The target is LprP, an uncharacterized lipoprotein from Mycobacterium bovis. Its site is a face of strands bordered by loops, approached here by a helical minibinder of 87 residues.

Target sequence: CIKPNTFDPYANPGRGELDRRQKIVNGRPDLETVQQQLANLDATIRAMIAKYSPQTRFSTGVTVSHLTNGCNDPFTRTIGRQEASELFFGRPAPTPQQWLQIVTELAPVFKAAGFRPNNSVPGDPPQPLGAPNYSQIRDDGVTINLVNGDNRGPLGYSYNTGCHLPAAWRTAPPPLNMRPANDPDVHYPYLYGSPGGRTRDAY

Starting binder: VDFDAAERLAERLFEAMRRGQGQLYKAKIYYLLEEYPEDLDEIIDVMERVVERLRRKVGGNRDAQRVLDELERVLAPFRRIFEERRR

Predicted complex (target, then binder):
């Protein structure tokens, strides 16, 4: 008997699940669209912080985006890219009152852009507005994270795109250097029609 | 310092990192180490023991193992950052 929902959460996904995941990624906006939306939101976030906490300075040497060759869970082994920022630190952190002003003005901006509170960790309750943690997520995986350190440390700020297809990858295979090497279950042909042959769904 | 909280934070960081959402919890580690700088080595040691336990738990899941490799890389700079600040 197949046992749903009570099994090993770290089991490798089977072919059917991988196909389902790829279909979801294929239906998302292009990576380039999300990158532009994040760039616009980043500018708005930084402007809002500067408005209410003009003393806060972000580390310029840490604002380097890191590119990955693949996607994180639940979209591991799909054809897609997921790009995450570094963790930026803003010093000094906003005071609790400045922080409340910042997130109060940011909240309608995020809501209009389709974000909701990121409650993806089981057992975490929704946080009231003004809580140090301000994490936002969209259905397409875009995430923005802010955490105010107040008197305990700097303001932490990061974002990532979630898993999306570069526009070029909808009509052509990704470059060889962007493919998972030596993974016999990589399934490029959600874009090309796979022969369907594989030896295993997992290692 | 609350070492049980450090363990839970490491576990939550791992699960968030699996989804590409670990930066919030990295910031929380930073705050914990700022609050208890004299416990730095022990806090990091506790978190590394969580990593070792999780490696056994995730077994042959290569994607989860790669996340644990990255988690170890995340922890090392925190030790260096706080040592530099104490000097």
């Amino acid at each position: 008997c197949i046992k749903p929902n009570t099994f090993d959460p770290y089991a490798n996904p089977g072919r059917g699940e991988l196909d389902r995941r790829q279909k979801i990624v294929n239906g998302r906006p292009d990576l380039e669209t999300v990158q532009q939306q994040l760039a616009n939101l980043d500018a708005t976030i930084r402007a809002m912080i500067a408005k209410y906490s003009p003393q806060t300075r972000f580390s310029t040497g840490v604002t380097v985006s890191h590119l990955t060759n693949g996607c994180n869970d639940p979209f591991t082994r799909t054809i897609g890219r997921q790009e995450a920022s570094e963790l930026f630190f803003g010093r000094p952190a906003p005071t609790p009152q400045q922080w409340l002003q910042i997130v109060t003005e940011l909240a309608p901006v995020f809501k209009a852009a389709g974000f909701r509170p990121n409650n993806s960790v089981p057992g975490d309750p929704p946080q009231p507005l003004g809580a140090p943690n301000y994490s936002q997520i969209r259905d397409d995986g875009v995430t923005i994270n802010l955490v105010n350190g107040d008197n305990r440390g700097p303001l932490g700020y990061s974002y990532n795109t979630g898993c999306h297809l570069p526009a070029a990858w909808r009509t052509a295979p990704p470059p060889l250097n962007m493919r998972p090497a030596n993974d016999p279950d990589v399934h490029y042909p959600y874009l090309y029609g796979s022969p369907g042959g594989r030896t295993r769904d997992a290692y | 310092v609350d070492f049980d909280a450090a363990e839970r934070l490491a576990e939550r960081l791992f699960e968030a990192m699996r989804r590409g959402q670990g930066q919030l919890y990295k910031a929380k580690i930073y705050y914990l180490l700022e609050e208890y700088p004299e416990d730095l080595d022990e806090i990091i040691d506790v978190m590394e023991r969580v990593v070792e336990r999780l490696r056994r738990k995730v077994g042959g899941n290569r994607d989860a193992q790669r996340v644990l490799d990255e988690l170890e890389r995340v922890l090392a700079p925190f030790r260096r950052i706080f040592e530099e600040r104490r000097r």

All structures and binding outcomes here are predictions, and experiments might show something different. Each candidate mutates the parent sequence, the best binder so far, and its mutations carry forward only if it ranks higher.

## Candidate 1

What follows from Leu24Arg and Tyr31Phe in helix 2, with Asn61Asp in a loop?

The ranking barely moves. Phe31 still rests against target Val147 and Pro154 but lacks the hydroxyl that bonds to the target backbone, and Asp61 loses target Tyr10. A new salt bridge from Arg24 to target Asp124 may compensate.

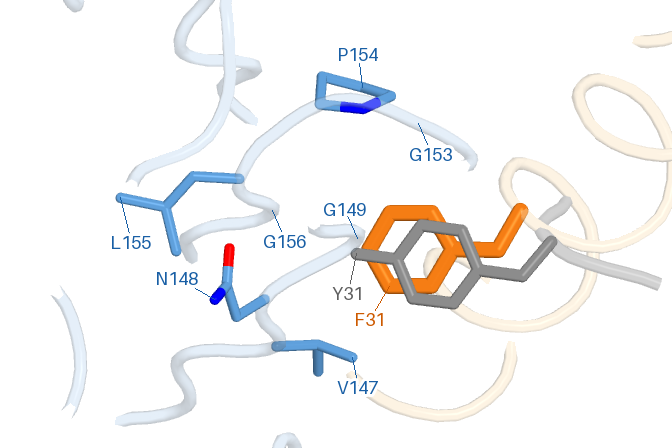
Tyr31Phe near target Val147 and Pro154, with the old side chain gray, the new one orange and target residues blue. In every panel, a dashed line is a polar contact in that particular model; the discussion ignores those that don't recur across predictions.

## Candidate 2

How do Tyr25Lys and Lys26Leu, neighbors in helix 2, fare?

They score level with the parent sequence. Position 25 gives up target Val121 and Asp124, while Leu26 gains nonpolar contact with target Val64 and Leu87, plausibly an even trade.

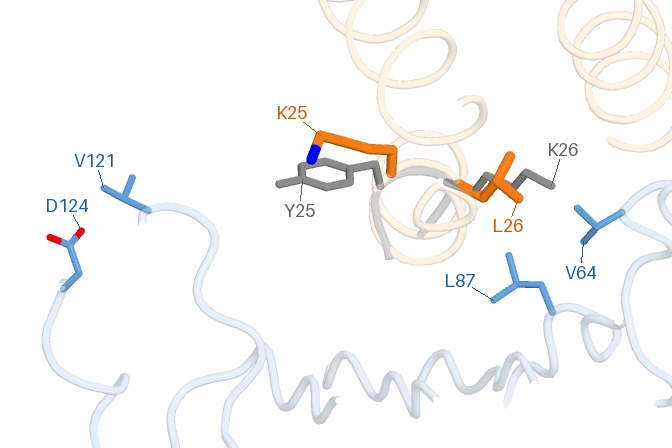
Lys26Leu and Tyr25Lys with target Val64, Leu87, Val121 and Asp124.

## Candidate 3

What about Lys26Leu, Tyr31Met, Lys57Arg and Arg85Leu, spread across helices 2 to 4?

Predicted affinity holds steady. Met31 touches target Gly149 and Pro154 without tyrosine's hydrogen bonds, and Arg57 keeps target Tyr10. Leu26 meets target Val64, and Leu85 removes a positive charge near target Arg91, perhaps offsetting the lost bonds.

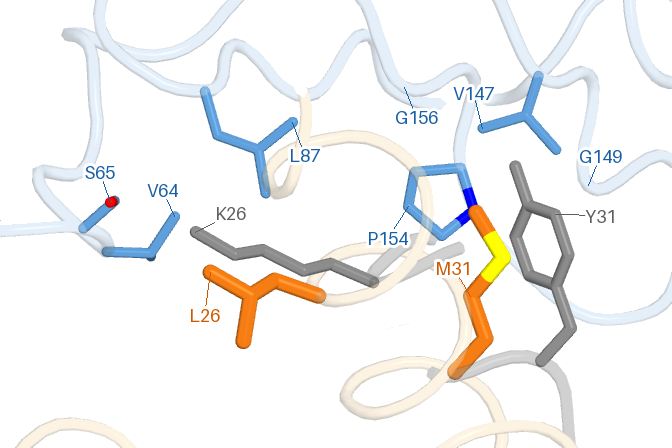
Tyr31Met and Lys26Leu with target Val64, Gly149 and Pro154.

## Candidate 4

Where does a candidate with Tyr31Leu, Asp39Gln, Glu48Leu and Val67Ser rank?

It roughly ties with the parent sequence. Leu31 forfeits the bonds to the target backbone but lies against target Phe89 and Pro154, while Ser67 in helix 4 bonds to target Asp73. Positions 39 and 48 make no lasting contact.

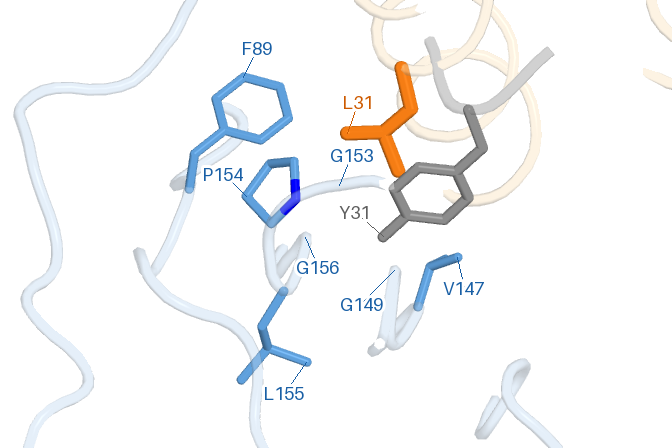
Tyr31Leu with target Phe89, Val147 and Pro154.

## Candidate 5

What do Val74Ala and Pro77Val do in helix 4?

Predicted affinity rises slightly, and this becomes the parent sequence. Both positions, previously without steady contact, now nestle against target Val64. Replacing proline may also regularize the helix, though the two effects cannot be separated.

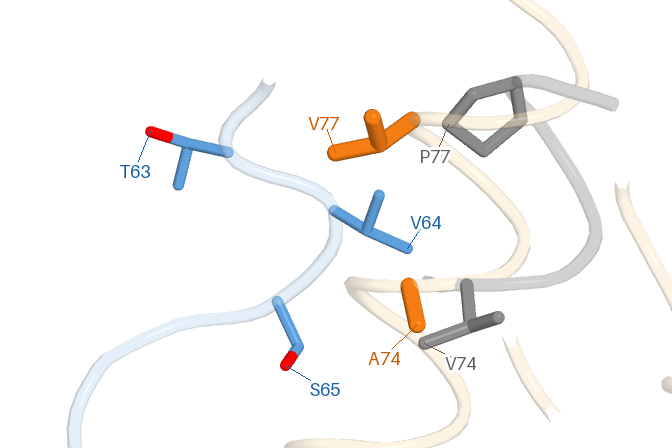
Val74Ala and Pro77Val with target Thr63, Val64 and Ser65.

## Candidate 6

How does the binder respond to Arg19Tyr, Gly20Leu and Asp63Tyr?

It ranks far lower and has no reliable placement on the target. In the parent sequence, the backbone of loop residue Gly20 bonds to target Asn160, and Asp63 in helix 4 engages target Thr76 and Arg77. Added bulk may disrupt these polar contacts, but no single mutation can be blamed.

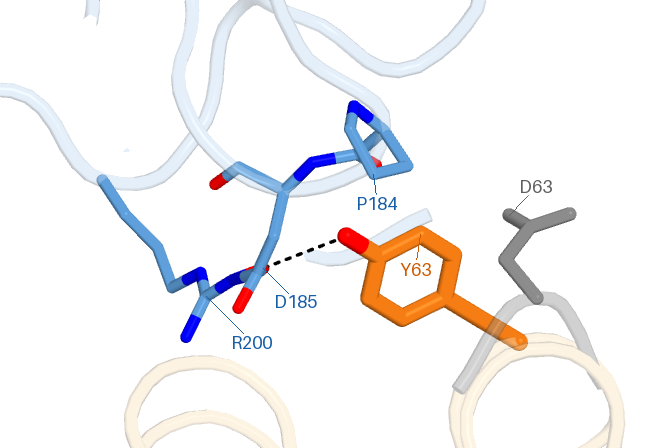
Asp63Tyr with target Pro184, Asp185 and Arg200, the old binder overlaid on the new pose.

## Candidate 7

What comes of Arg12Leu and Phe14Trp in helix 1, plus Asn61Met?

The rank is essentially unchanged. Leu12 lets go of target Gly123, and Met61 loses a hydrogen bond to the backbone of target Tyr10. Both Trp14 and Met61 lean on that tyrosine, so nonpolar contact may make up the difference.

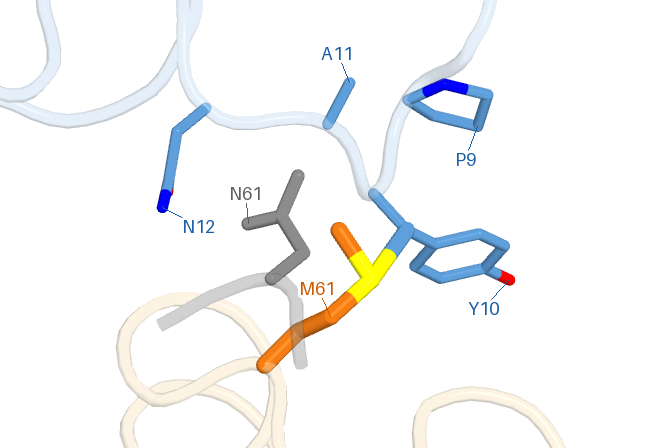
Asn61Met with target Tyr10 and Ala11.

## Candidate 8

Do Gly20Gln in the loop and Arg62His and Arg85Gln in helix 4 alter the ranking?

Not appreciably. Gln20 keeps the backbone bond to target Asn160 and adds bonds to target Asn72 and Gln82, so glycine is not essential here. His62 replaces a salt bridge to target Asp183 with hydrogen bonding, and Gln85 removes a like charge near target Arg91. Losses elsewhere may cancel the gains.

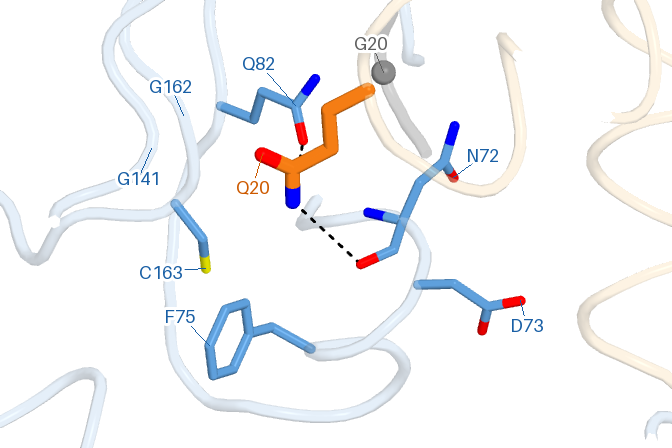
Gly20Gln with target Asn72 and Gln82.

## Candidate 9

How do Arg19His, Lys26His and Asp63Leu compare with the parent sequence?

They score about the same, in a shifted pose. His19 touches target Pro122, and His26 retains target Val64. Leu63 abandons the polar bonds to target Thr76 and Arg77, suggesting these are dispensable.

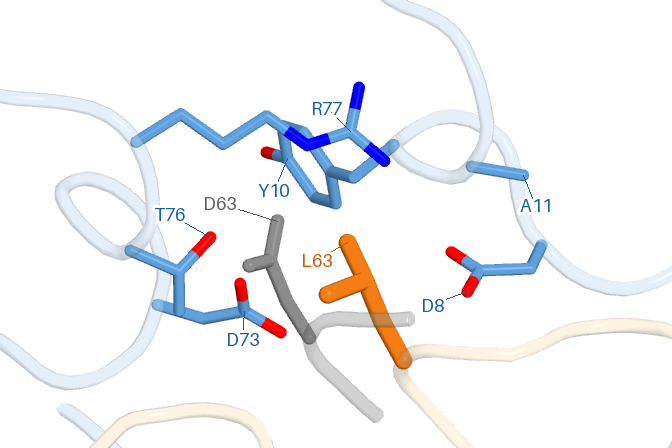
Asp63Leu with target Asp73, Thr76 and Arg77.

## Candidate 10

What happens with Tyr25Lys and Ala27Ile in helix 2 and Glu48Leu in helix 3?

Predicted affinity rises sharply, and all three carry forward. Where alanine only grazes the strands, Ile27 sits against target Leu87, Phe89, Val147, Gly156 and Tyr157. Lys25 forms a salt bridge with target Asp124 in place of a hydrogen bond, and Leu48 stays off the interface.

Filling the hydrophobic patch is the likeliest explanation, since the other two mutations appear in earlier ties, but Ala27Ile is not tested alone.

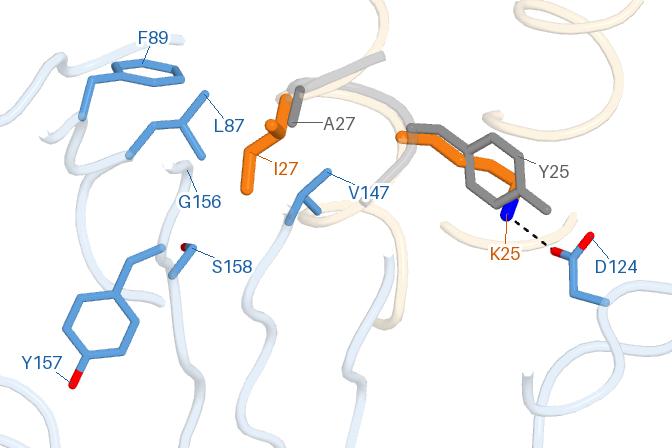
Ala27Ile and Tyr25Lys with target Leu87, Phe89, Asp124 and Val147.

## Candidate 11

Where do Arg12Leu, Ala16Trp and Arg18Asn in helix 1 lead, together with Ala64Trp?

The candidate scores far below the parent sequence, and its pose is uncertain. The mutations remove the arginines that pair with target Asp124 and Asp73, and put large rings where alanines lie near target Val121 and Tyr10. Lost salt bridges and crowding are both plausible causes, although candidate 7 tolerates Arg12Leu.

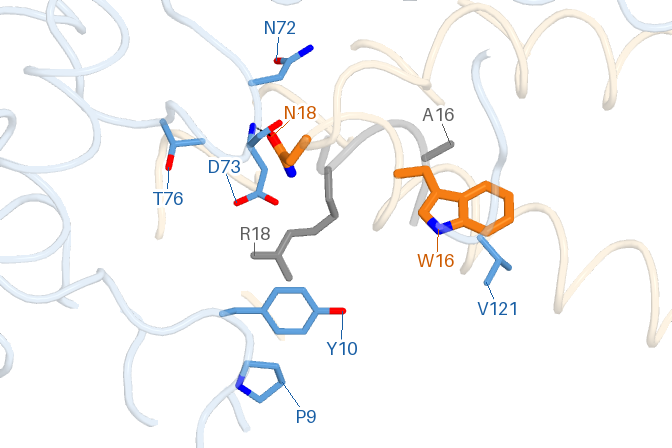
Arg18Asn and Ala16Trp with target Tyr10, Asp73 and Val121.

## Candidate 12

What is the effect of Glu15Phe alongside Leu24Ser, Lys28Asn and Tyr30Val in helix 2?

Predicted affinity changes little, though the pose moves. Ser24 exchanges nonpolar contact for a hydrogen bond to target Asn145, Asn28 loses target Asn133, and Val30 keeps target Phe89 but drops target Arg91. Phe15 finds no stable partner. The contacts do not explain why these losses cost so little.

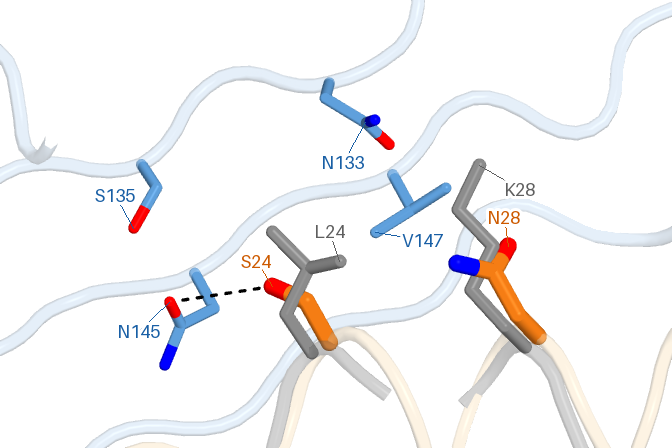
Leu24Ser and Lys28Asn with target Asn133, Asn145 and Val147.

## Candidate 13

How does the combination of Met17Leu, Tyr31Pro and Asn61Met rank?

It ranks much worse, with no dependable pose. Earlier ties carry Met61, or phenylalanine, methionine or leucine at 31, so losing tyrosine's hydrogen bonds seems an insufficient reason. Proline may distort helix 2, though a role for Met17Leu, near target Asn72, cannot be excluded.

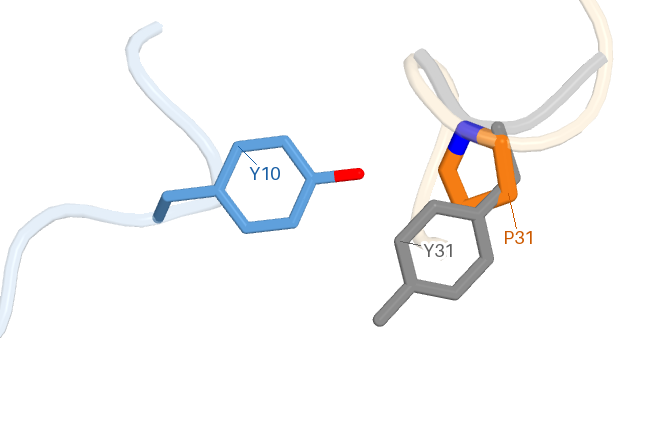
Tyr31Pro with target Tyr10, the old binder overlaid on the new pose.

## Candidate 14

What results from Ala6Val and Leu13Ala in helix 1, with Lys26Leu and Val67Ser?

This candidate scores above the parent sequence, and all four mutations are kept. Leu26 swaps a hydrogen bond to target Ser65 for nonpolar contact with target Val64, while position 67 still only brushes target Asn72. Positions 6 and 13 make no steady contact, yet helix 1 now settles against target Pro122. Lys26Leu and Val67Ser also occur in ties, so the gain may depend on the combination.

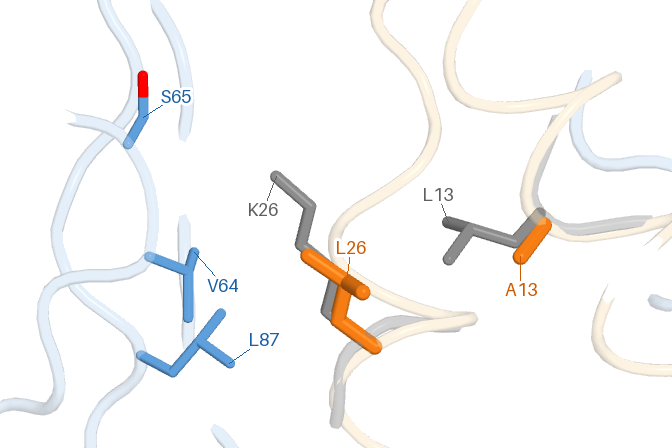
Lys26Leu and Leu13Ala with target Val64, Ser65 and Leu87.

## What LprP asks of a binder

Candidate 14 is the best overall and ranks far higher than the start. It carries Ala6Val, Leu13Ala, Tyr25Lys, Lys26Leu, Ala27Ile, Glu48Leu, Val67Ser, Val74Ala and Pro77Val.

Final binder: VDFDAVERLAERAFEAMRRGQGQLKLIKIYYLLEEYPEDLDEIIDVMLRVVERLRRKVGGNRDAQRSLDELERALAVFRRIFEERRR

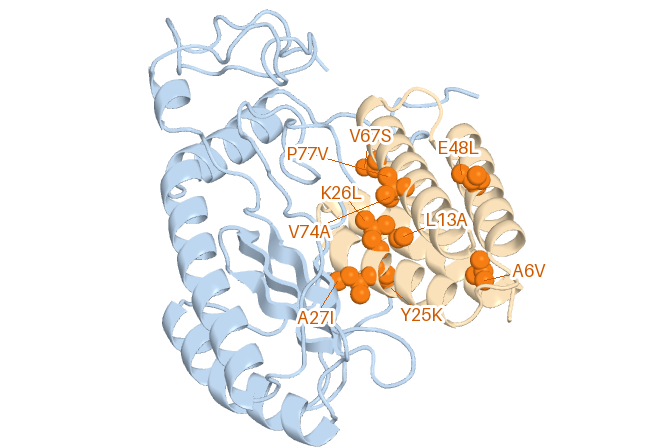
The final complex, with the target pale blue, the binder pale orange and side chains that differ from the start as orange spheres.

The predictions favor an intact helix 2 laid across the target's strands, with a branched hydrophobic side chain at binder position 27 against target Phe89 and Val147. Tyrosine at 31 bonds to the target backbone, though several nonpolar replacements are tolerated. Nonpolar residues at binder positions 26, 74 and 78 cover target Val64.

Around this core, the favored binder matches charges: its Lys25 and Lys28 meet target Asp124, its Arg18 meets target Asp73, and its Arg62 meets target Asp183. Binder Gln21 and Gln23 add hydrogen bonds.

The predictions disfavor combinations that put proline at 31, place bulky residues at 19, 20 and 63 together, or add tryptophans at 16 and 64 while removing the arginines at 12 and 18.